# Mutating an antibody Fv against a Campylobacter ArsR family transcriptional regulator

Target sequence: MIAETSINGYIASADKHEIQKTKIMKALFKYPNGASRHMLSEETGLPTATVSARVNSLVFLGRIKERGKDKCPITGVTVKWCFFNENHSMNESIIKSEKEPSDD

Starting Fv, with each chain numbered sequentially: VH: EVQLVESGGGLVQPGGSLRLSCVASGFTFSDDYMNWVRQAPGKGLEWLSYINEAGTVKYYADSVKGRFTISRDNAKNSMYLQMNSLRAEDTAVYYCVREDWEFINGLPHLRFGSWGQGTLVTVSS VL: DIVMTQSPLSLPVTPGEPASISCRSSQSLLRNGYNYLDWYLQKPGQSPQLLIYLASNRASGVPDRFSGSGSGTDFTLKISRVEAEDVGVYYCMQSSNGATFGQGTRLEIK

Backbone model:
């Protein structure tokens, strides 16, 4: 039955995406001054397309923010850089009222 | 039970080479960053190198960059340190160290939670 | 190139009395709302073991007589009542940018 295989594939895919996000967050920790998607791809061993999809999800969830443009040391192309979103780790309303606004 | 067992230490002359090994068990070795840390006799701890899960990204302290090479073989649950052009100041106990991670509010926090017992390298004429 | 400086380097203590060890970093260790400062104990003849992570969190199995505090550049490890098994060398380590250990503080029973 195709439906049962699809459900198992979906569940496996969801677990796979969480594992990939975890790898990216660990990799980003190694770069206190931020990292490009290609740097994260090299650090995690994940394909760049995979890293881009997971980073987009992490940005949507508010765990990563993107800012600035600077030359990627791997590709030489000027790209946006990824950083941890420092406002995500606690109650966001309390944190925002006590901290300087992050950049846009 | 997490276990890390170093081997390959010994006596070597200045300018010589040694290869250290670390065999891991009790966890999924391929999921973790691994590190080398050393301690000269009667001295403090010095971080030397890390390697990512896949073995494709490596970082070194300035004191060993260009002379030491970290590597891993995930099929054998093993990490290695190739030490070339050894100097007297490289005399130390060398520790294999597993990175232990905790996620608090979605943010990763690195700890050096598991250490081997160390292997002694003596560089002397 | 964050420099970690511990004091004192030698700490003789009478059993049952408190002990306090200071660690200072050359740069702030506050990152993402957390202080990336850990404390390790190396008992005689043993490898280091984690005591405190993120400045103030006790690792699993660490007695509550151990406590960590501080923020930014100045950190303290306290032992409320020193026991014989607490003998060894205590290291602070920063993990904000790479990993750097302090020089160590040798705690001894006098």
């Amino acid at each position: 039955m195709i439906a049962e295989t699809s459900i198992n594939g979906y569940i496996a895919s969801a677990d796979k995406h969480e594992i990939q996000k975890t790898k990216i967050m660990k990799a980003l920790f190694k770069y206190p001054n931020g990292a490009s998607r290609h740097m994260l791809s090299e650090e995690t061993g994940l394909p760049t397309a995979t890293v881009s999809a997971r980073v987009n999800s992490l940005v949507f969830l508010g765990r990563i923010k993107e800012r600035g443009k600077d030359k990627c040391p791997i590709t030489g192309v000027t790209v946006k850089w990824c950083f941890f979103n420092e406002n995500h780790s606690m109650n966001e309303s309390i944190i925002k009222s006590e901290k300087e606004p992050s950049d846009d | 039970e997490v276990q890390l067992v170093e081997s390959g230490g010994g006596l070597v002359q200045p300018g010589g080479s040694l290869r250290l090994s670390c065999v891991a068990s009790g966890f999924t070795f391929s999921d973790d960053y691994m590190n080398w840390v050393r301690q000269a006799p009667g001295k403090g701890l010095e971080w030397l190198s890390y390697i990512n899960e896949a073995g494709t990204v490596k970082y070194y302290a300035d004191s060993v960059k260009g002379r030491f090479t970290i590597s891993r073989d995930n099929a054998k649950n093993s990490m290695y340190l190739q030490m070339n052009s050894l100097r007297a100041e490289d005399t130390a106990v060398y520790y294999c160290v597993r990175e232990d991670w905790e996620f608090i509010n979605g943010l990763p926090h690195l700890r050096f939670g598991s250490w081997g017992q160390g292997t002694l390298v003596t560089v002397s004429s | 190139d964050i420099v970690m400086t511990q004091s004192p380097l030698s700490l003789p203590v009478t059993p049952g009395e408190p002990a306090s060890i200071s660690c200072r970093s050359s740069q702030s260790l506050l990152r993402n709302g957390y202080n990336y400062l850990d404390w390790y104990l190396q008992k005689p003849g043993q490898s280091p073991q984690l005591l405190i992570y993120l400045a103030s969190n006790r690792a699993s199995g660490v007695p509550d007589r151990f406590s960590g505090s501080g923020s930014g550049t100045d950190f303290t490890l306290k032992i409320s009542r020193v026991e014989a098994e607490d003998v060894g060398v205590y290291y602070c380590m920063q993990s904000s940018n790479g990993a750097t250990f302090g020089q160590g503080t040798r705690l001894e029973i006098k």

All structures and binding changes here are a computational model's predictions, not experimental observations.

## VL N32W and VL Y36R

Next to the starting design, our first reference, this mutant is predicted to bind the target better. In CDR-L1, Trp32 keeps the asparagine's contact with target Phe84 and adds target Pro32, while Arg36 lies against target Phe29 as the tyrosine did. The broad indole plausibly covers more nonpolar surface, but the pose also shifts, and neither mutation is tested alone. This mutant becomes the reference.

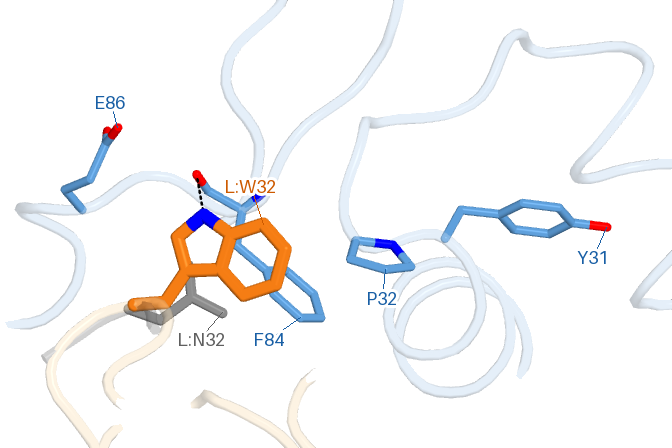
VL N32W near target Pro32 and Phe84, with the old side chain gray, the new one orange and target residues blue. In every panel, a dashed line is a polar contact in that particular model; the text counts only contacts that most of the models share.

## VH T56H and VH L107H

Built from the reference, this mutant is the weaker predicted binder. In CDR-H2, Thr56 only grazes target Glu42, whereas His56 packs against it and hydrogen-bonds to its backbone. In CDR-H3, however, position 107 trades target Phe84 for His88, and VH Tyr50 loses its hydrogen bond to target Glu43. These losses seem to outweigh the gain.

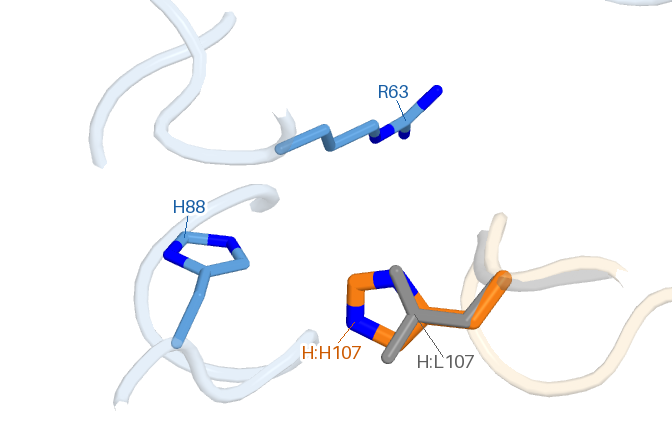
VH L107H near target Arg63 and His88, with the old binder overlaid on the new pose.

## VH Y50H and VH N52R

Applied to the reference, these CDR-H2 mutations yield a far looser predicted binder. Tyr50 rests on target Lys30 and hydrogen-bonds to target Glu43, whose backbone pairs with VH Asn52. The mutant has no reliable pose to inspect. Histidine may be too short, or arginine too long, to preserve this arrangement.

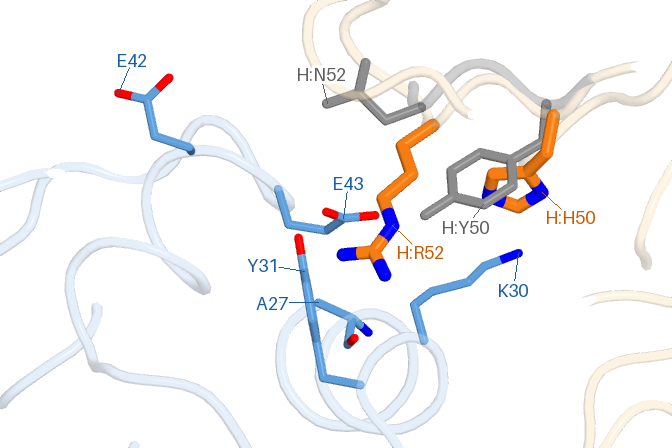
VH Y50H and N52R overlaid on the reference pose, near target Lys30, Glu42 and Glu43.

## VH A54Q and VH L107I

Compared with the reference, this mutant is expected to bind better. Ala54 in CDR-H2 makes no consistent contact, but the longer, polar Gln54 hydrogen-bonds to the backbone of target Thr44 and touches Gly45. VH Ile107 preserves the hydrophobic contact with target Phe84. The glutamine's reach is an attractive explanation, though the isoleucine and a shift in pose may contribute. Both mutations carry forward.

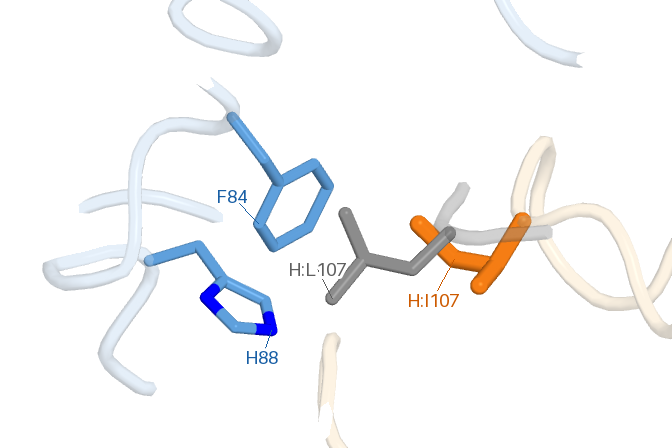
VH L107I beside target Phe84 and His88.

## VH E53W, VH E99Y and VL R31F

Derived from the reference, this mutant is by far the weaker binder in the model. VH Glu53 forms salt bridges with target Lys23 and Lys26, and VH Glu99 with target Lys30. VL Arg31 packs against target Phe29 and Pro32 and hydrogen-bonds to the Phe29 backbone. Uncharged aromatics cannot reproduce these polar interactions, which may be why no dependable pose emerges.

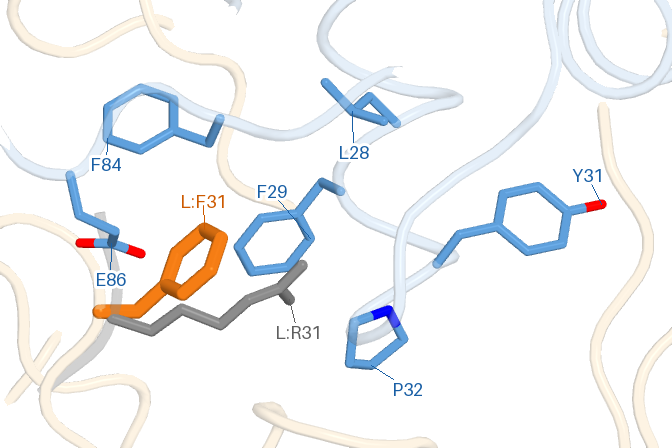
VL R31F overlaid on the reference pose, near target Phe29 and Pro32.

## VH E53P, VH H109S and VH F112M

These mutations yield a tighter predicted binder. Pro53 gives up both salt bridges, so that charge is evidently dispensable here. In CDR-H3, Ser109 meets target Phe29 where histidine had no steady contact, while position 112 has none before or after.

The pose shifts: VH Gln54 now packs against target Thr44, VH Ile107 adds target Phe29, and VH Trp101 exchanges Phe29 for target Thr22. VH Asn52 and Thr56 lose hydrogen bonds to the target Glu42 backbone. The benefit may come from this reseating, with no single mutation clearly responsible. All three enter the reference.

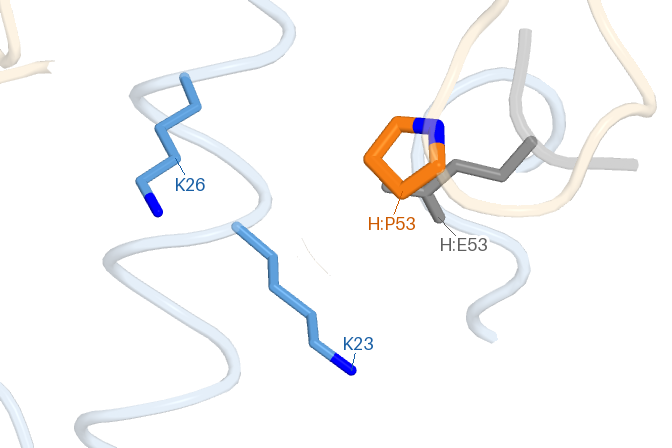
VH E53P near target Lys23 and Lys26.

## VH R111Y and VL S96A

Next to the reference, this mutant is predicted to bind about equally well. VH position 111 has no steady contact with either side chain. VL position 96, in CDR-L3, hydrogen-bonds to target Asn33 through its own backbone, which alanine also provides. VH Leu110 loses contact with target Lys30 at little apparent net cost. The reference stays.

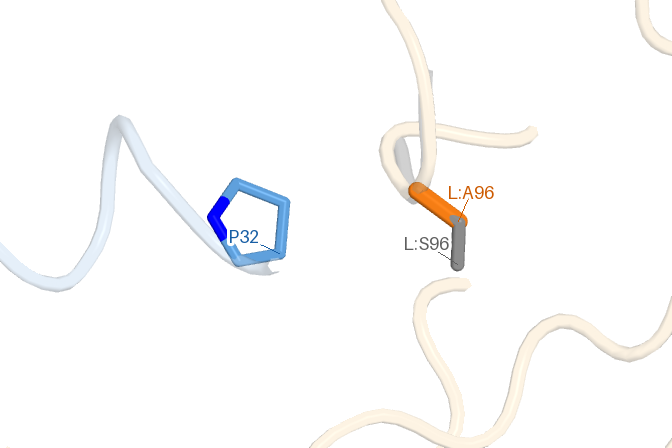
VL S96A near target Pro32.

## VH F103L, VH L110D and VL R31P

Made from the reference, this mutant is a much weaker predicted binder. VH Phe103 only brushes target Thr22 and Arg63, but VH Leu110 lies against target Lys26, Phe29 and Lys30. VL Arg31 touches target Pro32 and hydrogen-bonds to Asn33. The model cannot place the mutant with confidence. Despite the nearby lysines, aspartate may suit a site lined by a ring and methylene groups poorly, and proline cannot donate arginine's hydrogen bond.

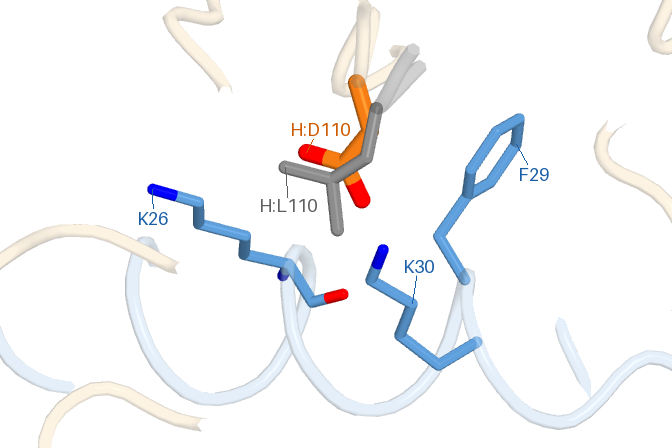
VH L110D among target Lys26, Phe29 and Lys30.

## VH Y33F and VL L54Y

This pair yields a far looser binder in the prediction. VH Tyr33, in CDR-H1, packs against target Lys30 and Glu43 and hydrogen-bonds to the latter. VL Leu54, in CDR-L2, touches target Phe29. With no reliable mutant pose, we cannot tell whether the missing hydroxyl or crowding at Phe29 is to blame.

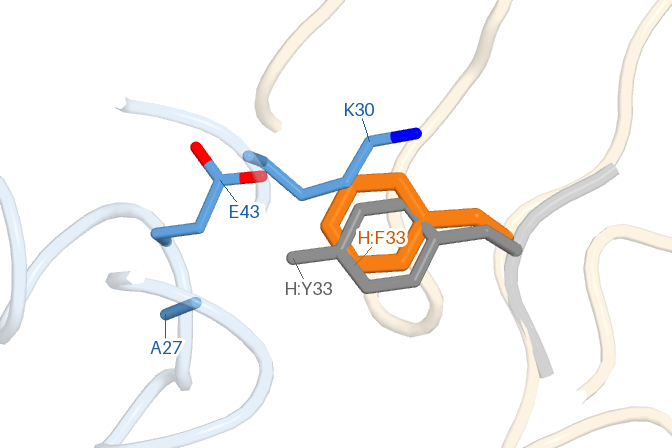
VH Y33F overlaid on the reference pose, near target Lys30 and Glu43.

## VH G106S, VH P108V and VH L110I

Beside the reference, this CDR-H3 mutant is expected to bind far worse. The Gly106 backbone hydrogen-bonds to target Arg63, which serine scarcely reaches. Pro108 covers target Met25, Lys26 and Phe84, and Leu110 covers Lys26, Phe29 and Lys30, but their replacements touch only Phe29.

VL Trp32 also swaps target Phe83 for Phe29, VH Ser109 loses Phe29, and VH Tyr59 loses its hydrogen bond to target Tyr31. Loop shape probably matters as well as hydrophobicity.

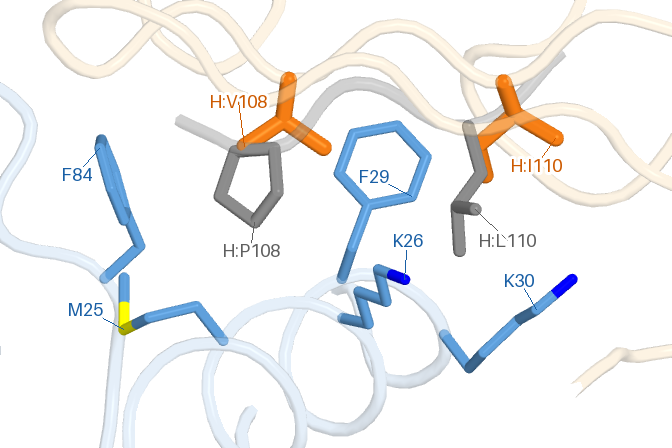
VH P108V and L110I near target Met25, Lys26, Phe29, Lys30 and Phe84.

## VL W32Y and VL R36F

Built from the reference, this mutant is much the weaker predicted binder. VL Trp32 spans target Phe83 and Phe84, whereas tyrosine contacts Phe84 and Glu86. VL Arg36 packs against target Phe29 and Pro32 and hydrogen-bonds to the Phe29 backbone, while phenylalanine retains only the Phe29 packing.

As the pose shifts, VH Ile107 loses target Phe29 and Phe84, and VH Trp101 returns from target Thr22 to Phe29. Regained hydrogen bonds from VH Asn52 and Thr56 to target Glu42 apparently cannot compensate.

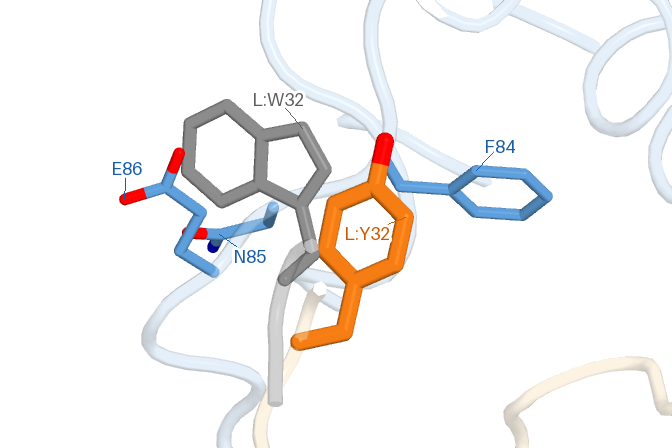
VL W32Y near target Phe84 and Glu86, with the old binder overlaid on the new pose.

## VH G106W and VL Y34F

These mutations yield a binder predicted to be roughly equivalent to the reference. VH Trp106 replaces a backbone hydrogen bond to target Arg63 with packing against Arg63 and Lys21. In CDR-L1, Phe34 loses the tyrosine's hydrogen bond and packing with target His88. The pose shifts, with VH Trp101 moving from target Thr22 to Phe29 and Lys30, among other exchanges. Gains and losses may cancel, and the reference stays.

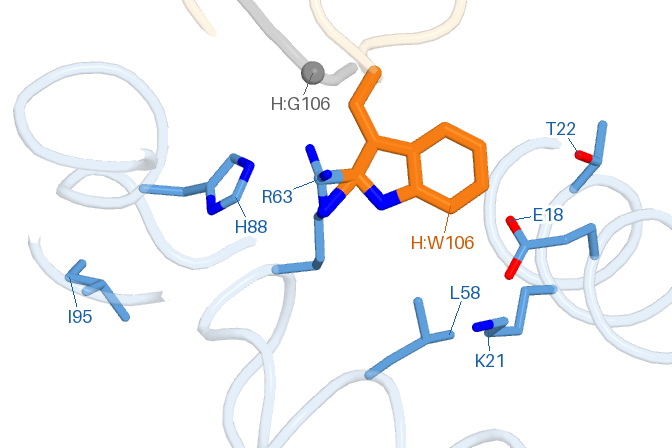
VH G106W near target Lys21 and Arg63.

## VH Y33L and VH Y50H

Against the reference, this mutant is modelled to bind far worse. Both tyrosines rest on target Lys30, and VH Tyr33 also packs against and hydrogen-bonds to target Glu43. No trustworthy pose results. Leucine offers neither ring nor hydroxyl, though Y50H, shared with an earlier steep loss, could also be responsible.

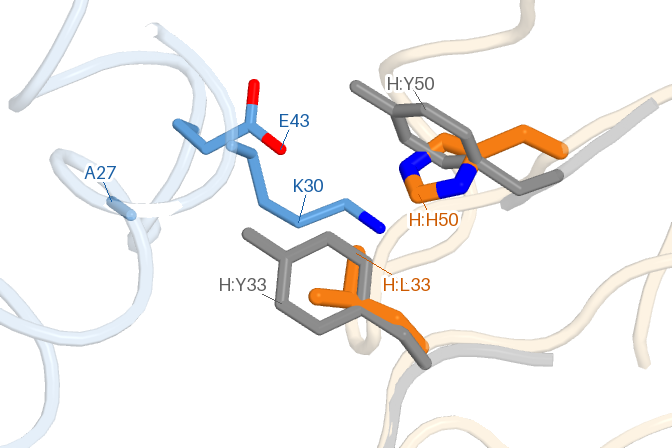
VH Y33L and Y50H overlaid on the reference pose, near target Lys30 and Glu43.

## VH L110P, VL W32Q and VL R36F

Derived from the reference, this mutant is a far weaker predicted binder. VH Pro110 keeps target Phe29 but loses both lysines. VL Gln32 keeps target Phe84 and trades Phe83 for Glu86, to which its backbone hydrogen-bonds. VL Phe36 again touches only target Phe29. The pose shifts and VH Ile107 loses both phenylalanines, as in the other R36F mutant, suggesting that CDR-L1 helps seat CDR-H3.

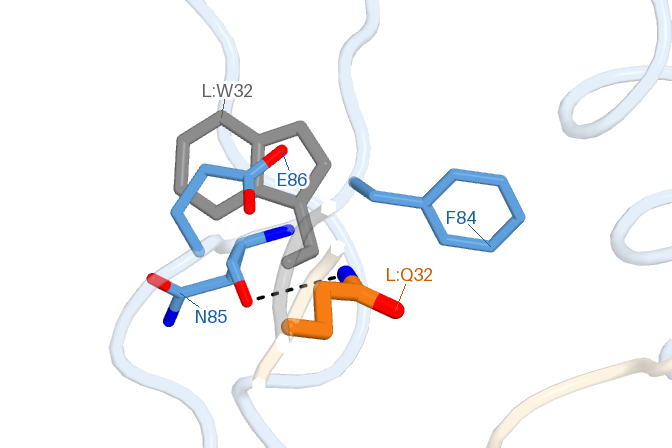
VL W32Q near target Phe84 and Glu86, with the old binder overlaid on the new pose.

## VH Y33H and VH L110V

This pair yields a much looser predicted binder, with no pose the model can settle on. Histidine can hydrogen-bond, but may not reach target Glu43 as VH Tyr33 does. Valine is likewise shorter than the leucine spanning target Lys26, Phe29 and Lys30. Either could account for the loss.

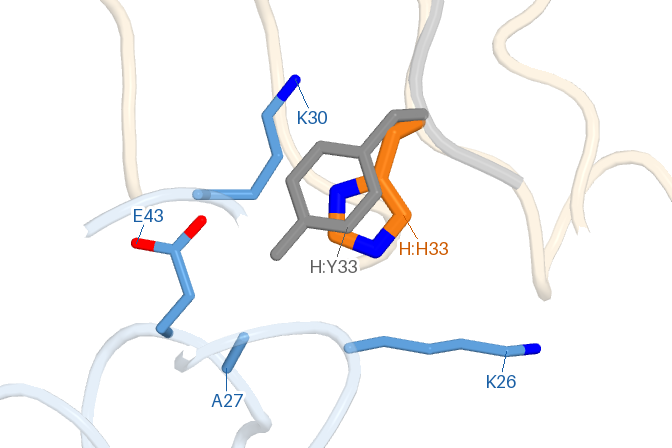
VH Y33H overlaid on the reference pose, near target Lys30 and Glu43.

## The resulting design

The best design carries VH E53P, A54Q, L107I, H109S and F112M with VL N32W and Y36R. It has a confidently modelled interface and is predicted to bind far better than the starting Fv.

Final sequence: VH: EVQLVESGGGLVQPGGSLRLSCVASGFTFSDDYMNWVRQAPGKGLEWLSYINPQGTVKYYADSVKGRFTISRDNAKNSMYLQMNSLRAEDTAVYYCVREDWEFINGIPSLRMGSWGQGTLVTVSS VL: DIVMTQSPLSLPVTPGEPASISCRSSQSLLRWGYNRLDWYLQKPGQSPQLLIYLASNRASGVPDRFSGSGSGTDFTLKISRVEAEDVGVYYCMQSSNGATFGQGTRLEIK

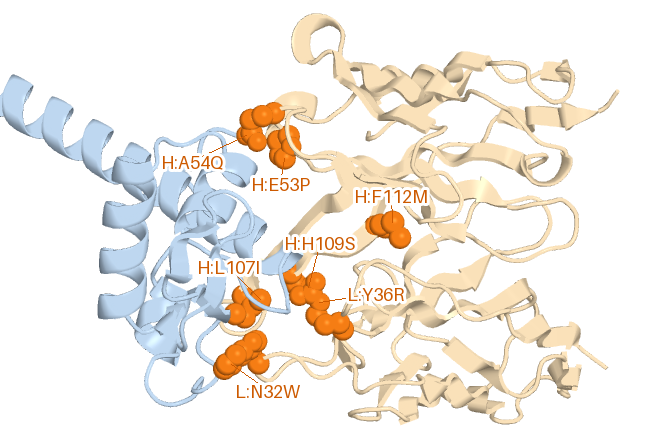
The final complex, with the target pale blue, the binder pale orange and side chains that differ from the start as orange spheres.

## What this target wants from a binder

Because mutations come in groups, these preferences are inferences. Around target Lys30 and Glu43, the predictions favor tyrosines at VH 33 and 50, an acidic partner at VH 99 and asparagine at VH 52. Glutamine at VH 54 extends this polar edge to the target Thr44 backbone.

Across target Met25, Lys26, Phe29, Phe83 and Phe84, they favor closely fitted nonpolar side chains: VH Ile107, Pro108 and Leu110, and VL Trp32. Arginines at VL 31 and 36 combine packing with hydrogen bonds to target Asn33 and the Phe29 backbone, respectively.

VH 53 needs no charge, and VH 111 and VL 96 appear tolerant. The predictions argue against replacing VH Tyr33, Tyr50 or Leu110, even conservatively, and against giving up VL Trp32 and Arg36, since every mutant that does so has much weaker computed binding.